How does an antibody grip a surface crowded with positive charge? This site on a bacterial DUF3658 domain-containing protein is rich in arginine and lysine, whose charged tips sit on long, greasy stems, with glutamates and aromatic rings scattered among them. A binder has to accommodate all of these at close quarters.

Target sequence: MTTSEIDDSILSVLGERWKKVARVVVEVAQRTGGTSASQSDNYETISQRIEALVGDGRLEAQGNIKNWRFSEVRRSESGHYKSSQ

Starting antibody Fv: VH: EVQLVESGGGLVQPGGSLRLSCAASGFTIDDYLMHWVRQAPGKGLEWVASIRQEGGFISYADSVKGRFTISADTSKNTAYLQMNSLRAEDTAVYYCARTDPGLGNNPFYFGYVFDYWGQGTLVTVSS VL: DIQMTQSPSSLSASVGDRVTITCRASQSDDIEVAWYQQKPGKAPKLLIYSDDNLHSGVPSRFSGSRSGTDFTLTISSLQPEDFATYYCQQAESFPLTFGQGTKVEIK

Predicted complex (target, then binder):
Amino acid sequence: MTTSEIDDSILSVLGERWKKVARVVVEVAQRTGGTSASQSDNYETISQRIEALVGDGRLEAQGNIKNWRFSEVRRSESGHYKSSQ
Amino acid sequence: EVQLVESGGGLVQPGGSLRLSCAASGFTIDDYLMHWVRQAPGKGLEWVASIRQEGGFISYADSVKGRFTISADTSKNTAYLQMNSLRAEDTAVYYCARTDPGLGNNPFYFGYVFDYWGQGTLVTVSS
Amino acid sequence: DIQMTQSPSSLSASVGDRVTITCRASQSDDIEVAWYQQKPGKAPKLLIYSDDNLHSGVPSRFSGSRSGTDFTLTISSLQPEDFATYYCQQAESFPLTFGQGTKVEIK
């Protein structure tokens, strides 16, 4: 899975409403992780992409997003993000 | 025994300020979400604000953003609501409540459910 | 914001009656609902969490159920201590929201 494919999956399960990070991680893993030998590595990879998208301004966050059960994300409004370079 | 005890309510003029306290016992607030929920006289329940001190989670209702500040002091096991620029429509009984993330035994998800409430403290905003 | 539309706003019932209170959520995905009982001058008390789980110490005559966006609290045989106001609450995402309440009165 490419970084772009993971990012697209994350964005596809999010909208304007807050969603628990744990739900995003599990849902994206289900969509993208069919043959992985390590499910925890898949979850961690997805989590790192969520962090990157928050850092790039494409997602907003509440709480510490490294703490999946105790944090939420949503898509930022248009024009508030920058490319992930 | 879990207990939540609110204090700090009273009569205040519009535009004034008031600080509410919620002293918790029987658990440590660090691992829980703490909430303020209010009820205007004869009206329904309205969520106001939430905090989880561990991890820096804070959320506010739109009606109070910019005027109210929720905080917690884990060394005193107490949550606070600083209310500034008070309006007549802020008149209510203010309840402190908690969420136990362990309720329901799901390791990945939990609901923001209020399993224990304090007795409430009345705030009256009137000339 | 997820709106919770609760009905009826009030009802009158006799001891022993079956009582049903309904909340409809304004959207269907990943909703979790809790139910509270509130007696005059008292704080609310949690009855049901995660749609259909009884909180500790709640009598088994209380039950919760879900069908799509419709959530139901049922009291199978109303007792004198059950005359109160009941609230549903969506507990999934901020902002947290309550239904308008249902007052259950003695007939």

Every structure and binding effect here is computed, not measured. Binder residues carry H: or L: for the heavy or light chain, target residues have no prefix, and numbering runs sequentially along each chain. Each step mutates the running best and is compared with it.

## Step 1

Would H:R52K make the binder better?

Result: Probably not; predicted binding is worse, so the starting design stays. In CDR-H2, both arginine and lysine lie against target F70. As the charge is unchanged, arginine's flat guanidinium group may simply suit the ring better.

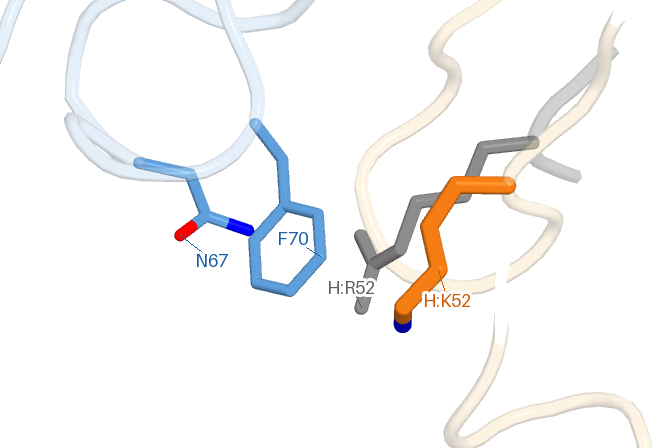
H:R52K near target N67 and F70, with the old side chain gray, the new one orange and target residues blue. Each close-up shows one of several predicted models, with close polar atoms joined by dashes; some don't hold up in repeat predictions, and the text doesn't count them.

## Step 2

If the running best acquires H:Y112G + L:A91T, which way does binding move?

Result: Sharply downward, in the prediction. H:Y112 in CDR-H3 rests on K20 and hydrogen-bonds to E72, while L:A91 in CDR-L3 only grazes K20. The variant cannot be placed reliably on the target. Losing the tyrosine is a plausible cause, though the mutations are not tested apart.

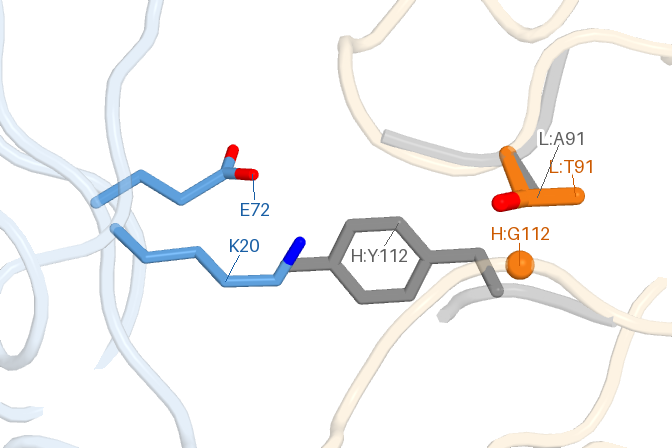
H:Y112G + L:A91T overlaid on the earlier pose, with target K20 and E72.

## Step 3

What is the predicted effect of H:F108L?

Result: Positive, and this becomes the running best. The CDR-H3 phenylalanine brushes A22 and R69; leucine does likewise and just reaches V26. Elsewhere, H:S59 gains a hydrogen bond to Q62, and the L:E92 backbone loses one to K20. A smaller side chain may let the interface settle differently, but its light contacts offer no firm explanation.

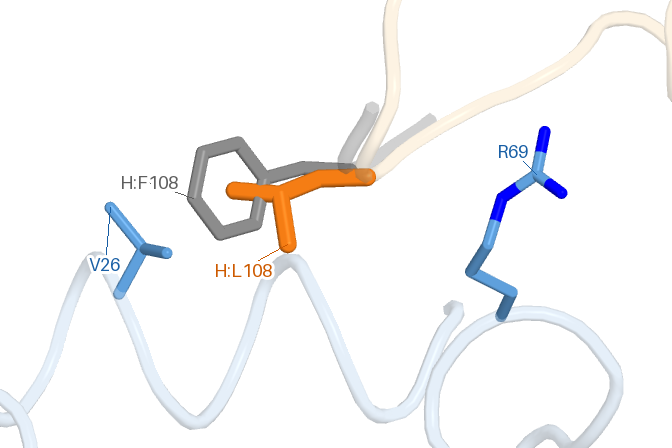
H:F108L beside target V26 and R69.

## Step 4

Does H:N106D leave affinity intact?

Result: No, predicted affinity drops steeply. This CDR-H3 asparagine only skims R69 in the running best, yet aspartate leaves no dependable bound model. The contacts do not explain the loss, which shows that an acid near an arginine need not help.

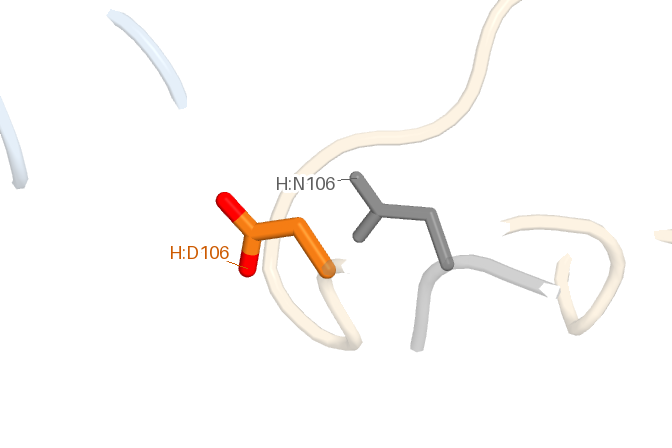
H:N106D, with no target residue near enough to draw.

## Step 5

What is the call on H:R52W: keep, cut, or indifferent?

Result: Cut; modelled binding is far worse. Arginine's contact with F70 gives way to an uncertain binding arrangement. Lysine retains the charge and tryptophan offers a flat face, but both lose, suggesting that this position needs arginine's combination of shape and charge.

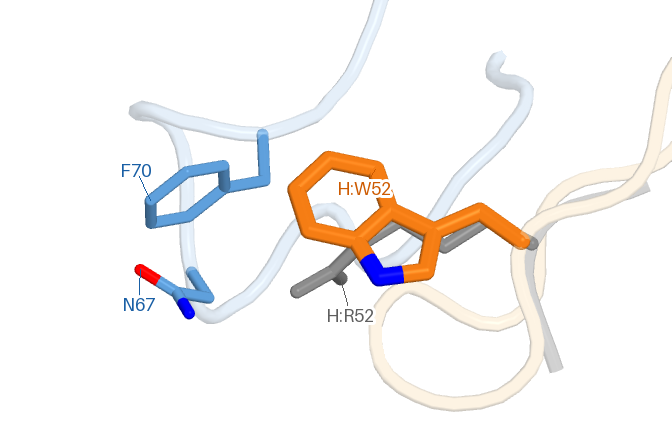
H:R52W beside target N67 and F70.

## Step 6

Would H:S59G improve the binder?

Result: Probably not; it looks worse in the model. Serine in CDR-H2 hydrogen-bonds to Q62, whereas glycine makes no lasting contact. The missing hydroxyl probably matters, and a looser backbone may add to the cost.

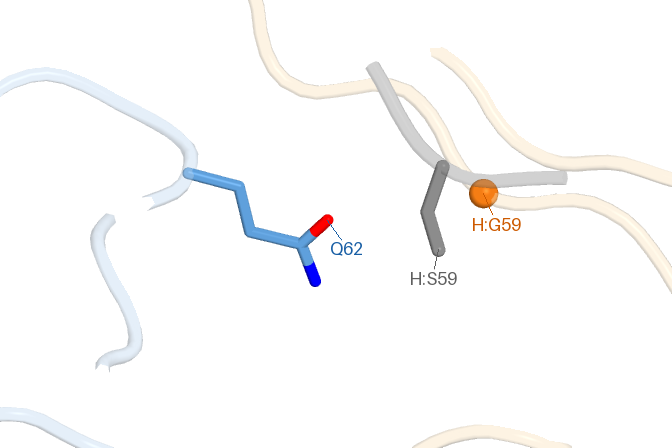
H:S59G beside target Q62.

## Step 7

Suppose the running best acquires H:G56D + L:H55Y: where does binding go?

Result: Downward, the prediction says. In CDR-H2, H:G56 grazes G63, and aspartate also brushes N64. The CDR-L2 position has no steady contact with either side chain. L:E92 regains its backbone bond to K20, but the H:G55–N64 and H:S59–Q62 hydrogen bonds disappear, as does H:Y112's packing against E72. A disturbed CDR-H2 could be responsible, though neither mutation is isolated.

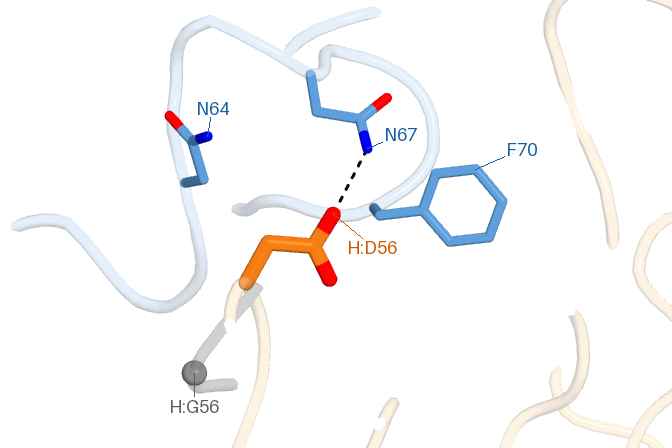
H:G56D with target N64, N67 and F70.

## Step 8

What is the effect of H:F57K?

Result: Negative, by a wide predicted margin. The CDR-H2 phenylalanine lies across Q62, G63 and E72, and with lysine no convincing complex emerges. A broad ring seems to serve this patch better than a flexible positive chain, even with E72 nearby.

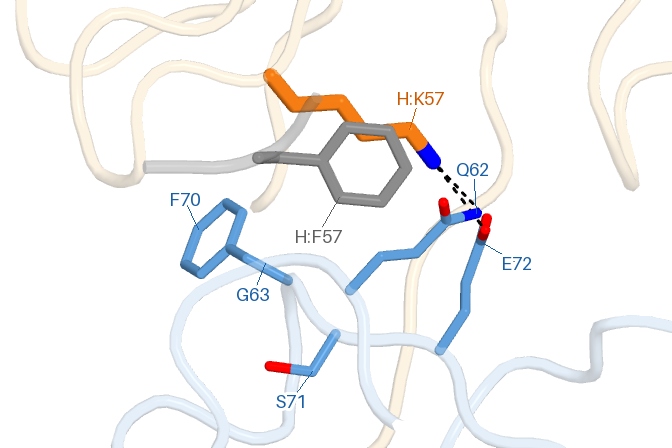
H:F57K among target Q62, G63, F70, S71 and E72.

## Step 9

Does H:Y109Q leave affinity as it is?

Result: No, computed affinity falls a long way. The CDR-H3 tyrosine covers A22 and R23 on a target helix; the glutamine variant has no well-defined placement. Glutamine presumably cannot match a ring against alanine's methyl group and arginine's long side chain.

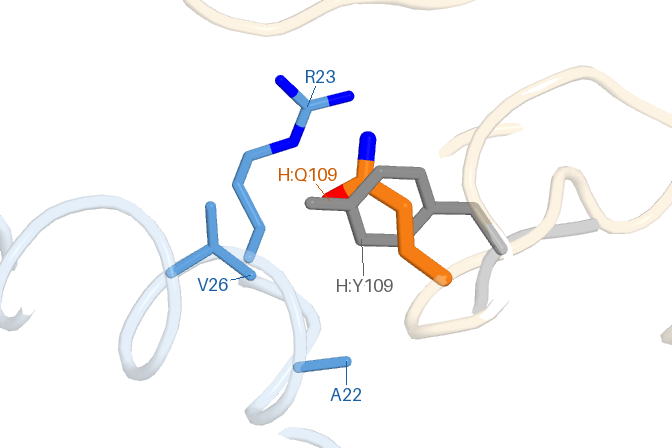
H:Y109Q with target A22, R23 and V26.

## Step 10

Keep, cut, or indifferent: how does H:G55H + H:F110I fare?

Result: Cut; predicted binding worsens greatly, and the bound arrangement becomes unclear. H:G55 in CDR-H2 hydrogen-bonds to N64, backbone to backbone. H:F110 in CDR-H3 presses against R69 and F70 while its backbone bonds to K20. The loss could come from giving up glycine's flexibility, phenylalanine's ring, or both.

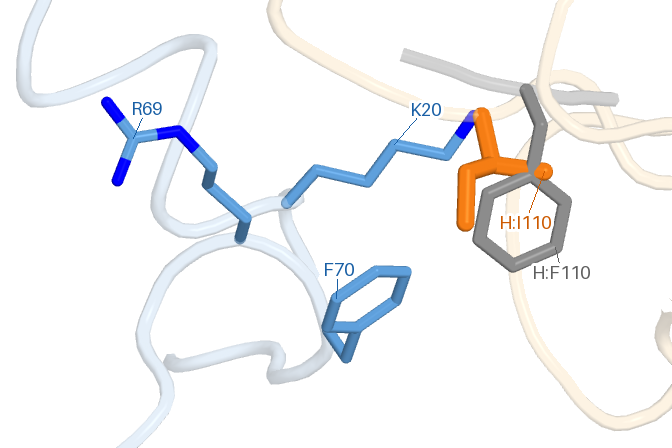
H:F110I with target K20, R69 and F70.

## Step 11

Would H:N106Y + L:E92D make a better binder?

Result: Probably not; predicted binding is much worse. Tyrosine, like asparagine, only skims R69. In CDR-L3, aspartate keeps glutamate's salt bridges to K20 and R23 and its packing against R23, and adds a backbone bond to K20. H:F57 loses its packing against E72, but these modest changes do not readily explain so large a drop.

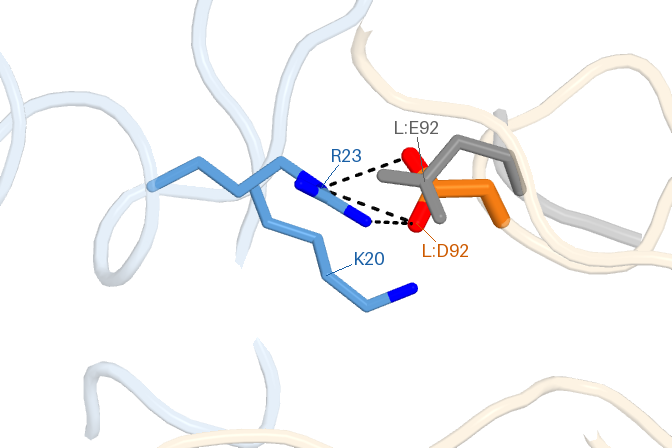
L:E92D beside target K20 and R23.

## Step 12

If the running best takes on L:E92G, which way does binding move?

Result: Far downward, by prediction. Glycine removes the side chain that bridges K20 and R23, and no trustworthy bound model remains. This mutation stands alone, so it suggests that the charge pairing matters, although added loop flexibility may contribute.

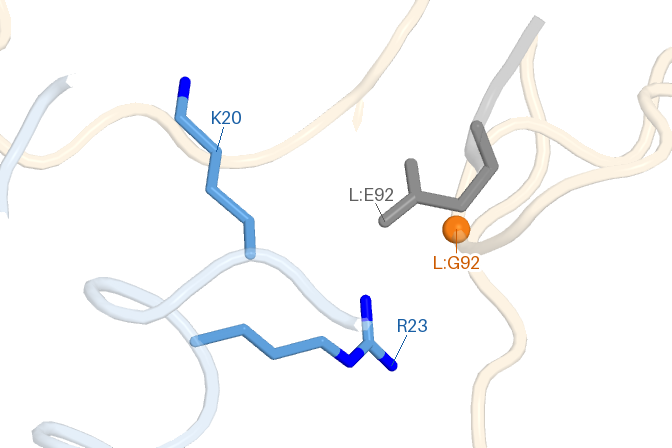
L:E92G beside target K20 and R23.

## Step 13

What is the effect of H:S59F + L:F94K?

Result: Negative, and strongly so in the model. H:F59 trades serine's hydrogen bond for packing against W18 and Q62. In CDR-L3, L:K94 replaces ring contact with E72 by a salt bridge. Meanwhile, H:G55 loses its bond to N64 and H:F57 its packing against G63. The new contacts may come at the price of displacing CDR-H2, though neither mutation can be singled out.

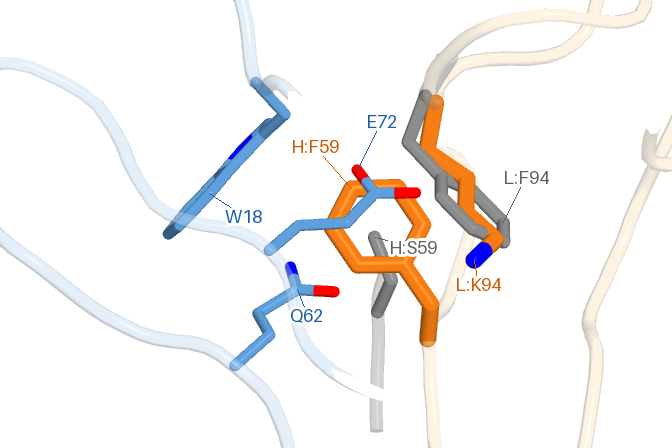
H:S59F + L:F94K with target W18, Q62 and E72.

## Step 14

Is affinity intact after L:D29I?

Result: No, expected affinity drops heavily. This CDR-L1 aspartate has no stable target contact, yet the isoleucine variant cannot be positioned with confidence. Direct contacts give no explanation; loop shape or longer-range attraction to the positive site may be involved.

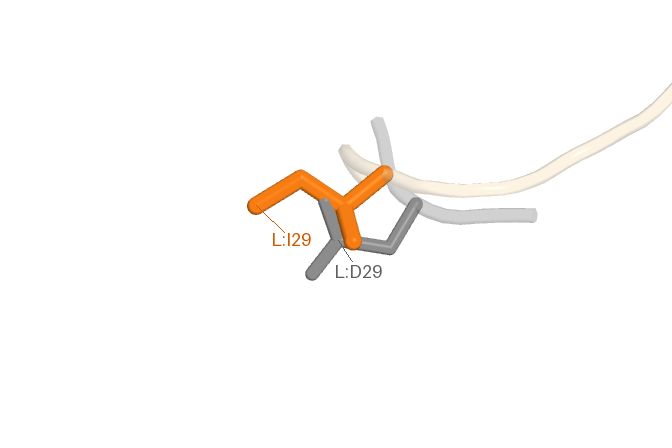
L:D29I, with no target residue within drawing range.

## Step 15

What is the call on H:G102N + L:F94H: keep, cut, or indifferent?

Result: Keep; predicted binding improves, and both mutations join H:F108L in the running best. In CDR-H3, asparagine hydrogen-bonds to R69, where glycine has no steady contact. Histidine preserves phenylalanine's packing against E72 and adds a hydrogen bond to it. Gaining polar contacts without sacrificing packing plausibly explains the result, but the credit belongs to the pair.

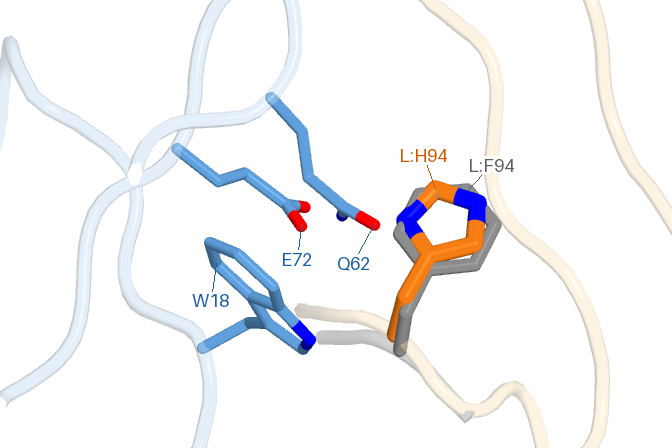
L:F94H with target W18, Q62 and E72.

## Step 16

Would H:F110T + H:Y112H improve the binder?

Result: Probably not; it looks far worse in the prediction. H:F110 leans on R69 and F70, while H:Y112 lies against K20 and E72 and hydrogen-bonds to the latter. With smaller, more polar replacements, no reliable complex appears. As in steps 2 and 10, the large rings seem important, though neither is changed alone.

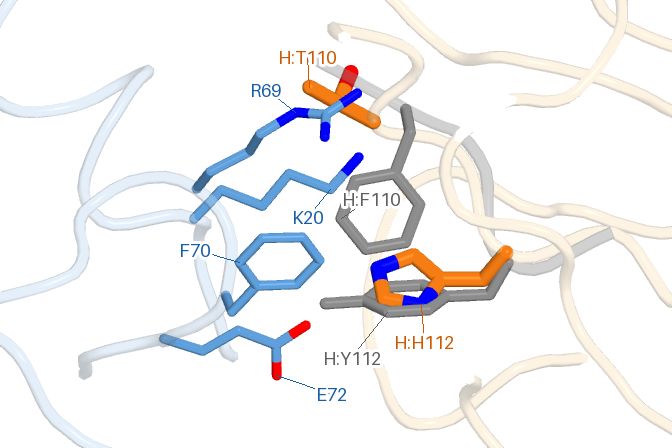
H:F110T + H:Y112H overlaid on the earlier pose, with target K20, R69, F70 and E72.

## Step 17

Suppose the running best acquires H:S59D + H:P101Q: where does binding go?

Result: Steeply downward, in the model, with no clear bound position. H:S59 hydrogen-bonds to Q62, and H:P101 in CDR-H3 sits against F70 while its backbone bonds to R69. Removing proline may loosen the loop, or aspartate may suit the serine's place poorly; the pair leaves this unresolved.

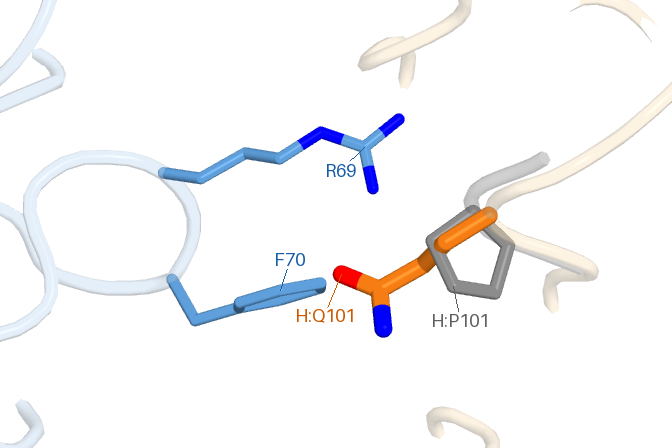
H:P101Q overlaid on the earlier pose, with target R69 and F70.

## Which design comes out best?

The overall best carries H:G102N + H:F108L + L:F94H. It is predicted to bind far better than the start, with a confidently modelled interface.

Final sequence: VH: EVQLVESGGGLVQPGGSLRLSCAASGFTIDDYLMHWVRQAPGKGLEWVASIRQEGGFISYADSVKGRFTISADTSKNTAYLQMNSLRAEDTAVYYCARTDPNLGNNPLYFGYVFDYWGQGTLVTVSS VL: DIQMTQSPSSLSASVGDRVTITCRASQSDDIEVAWYQQKPGKAPKLLIYSDDNLHSGVPSRFSGSRSGTDFTLTISSLQPEDFATYYCQQAESHPLTFGQGTKVEIK

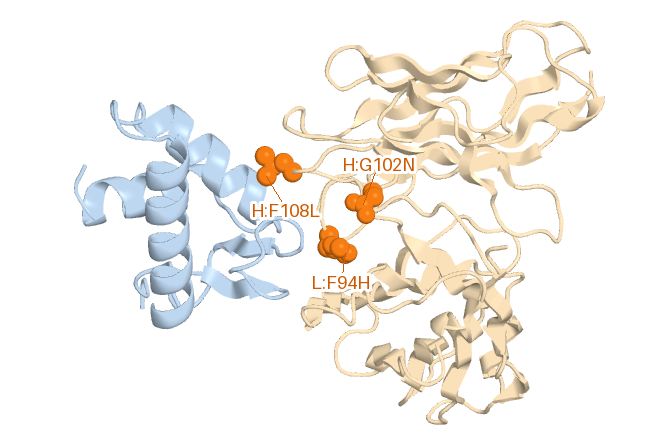
The final complex, with the target pale blue, the binder pale orange and side chains that differ from the start as orange spheres.

## What does this target want from a binder?

The predictions favor aromatic rings across the site: H:F57 over Q62, G63 and E72, and H:Y109 against A22 and R23. Paired mutations also support H:F110 against R69 and F70, and H:Y112 against K20 and E72. Beside F70, they prefer arginine at H:52 to lysine or tryptophan, and the best design retains H:P101.

Among polar groups, they favor glutamate at L:92 to bridge K20 and R23, and a small hydroxyl at H:59 for Q62. Asparagine at H:102 and histidine at L:94, taken together, add hydrogen bonds to R69 and E72. Leucine is preferred to phenylalanine at H:108, and the glycines at H:55 and H:56 appear worth keeping.

The predictions argue against stripping away the main packing rings, or adding a charge merely because an opposite one is near. They also discourage treating H:N106 and L:D29 as free to change just because their side chains make little or no contact with the target.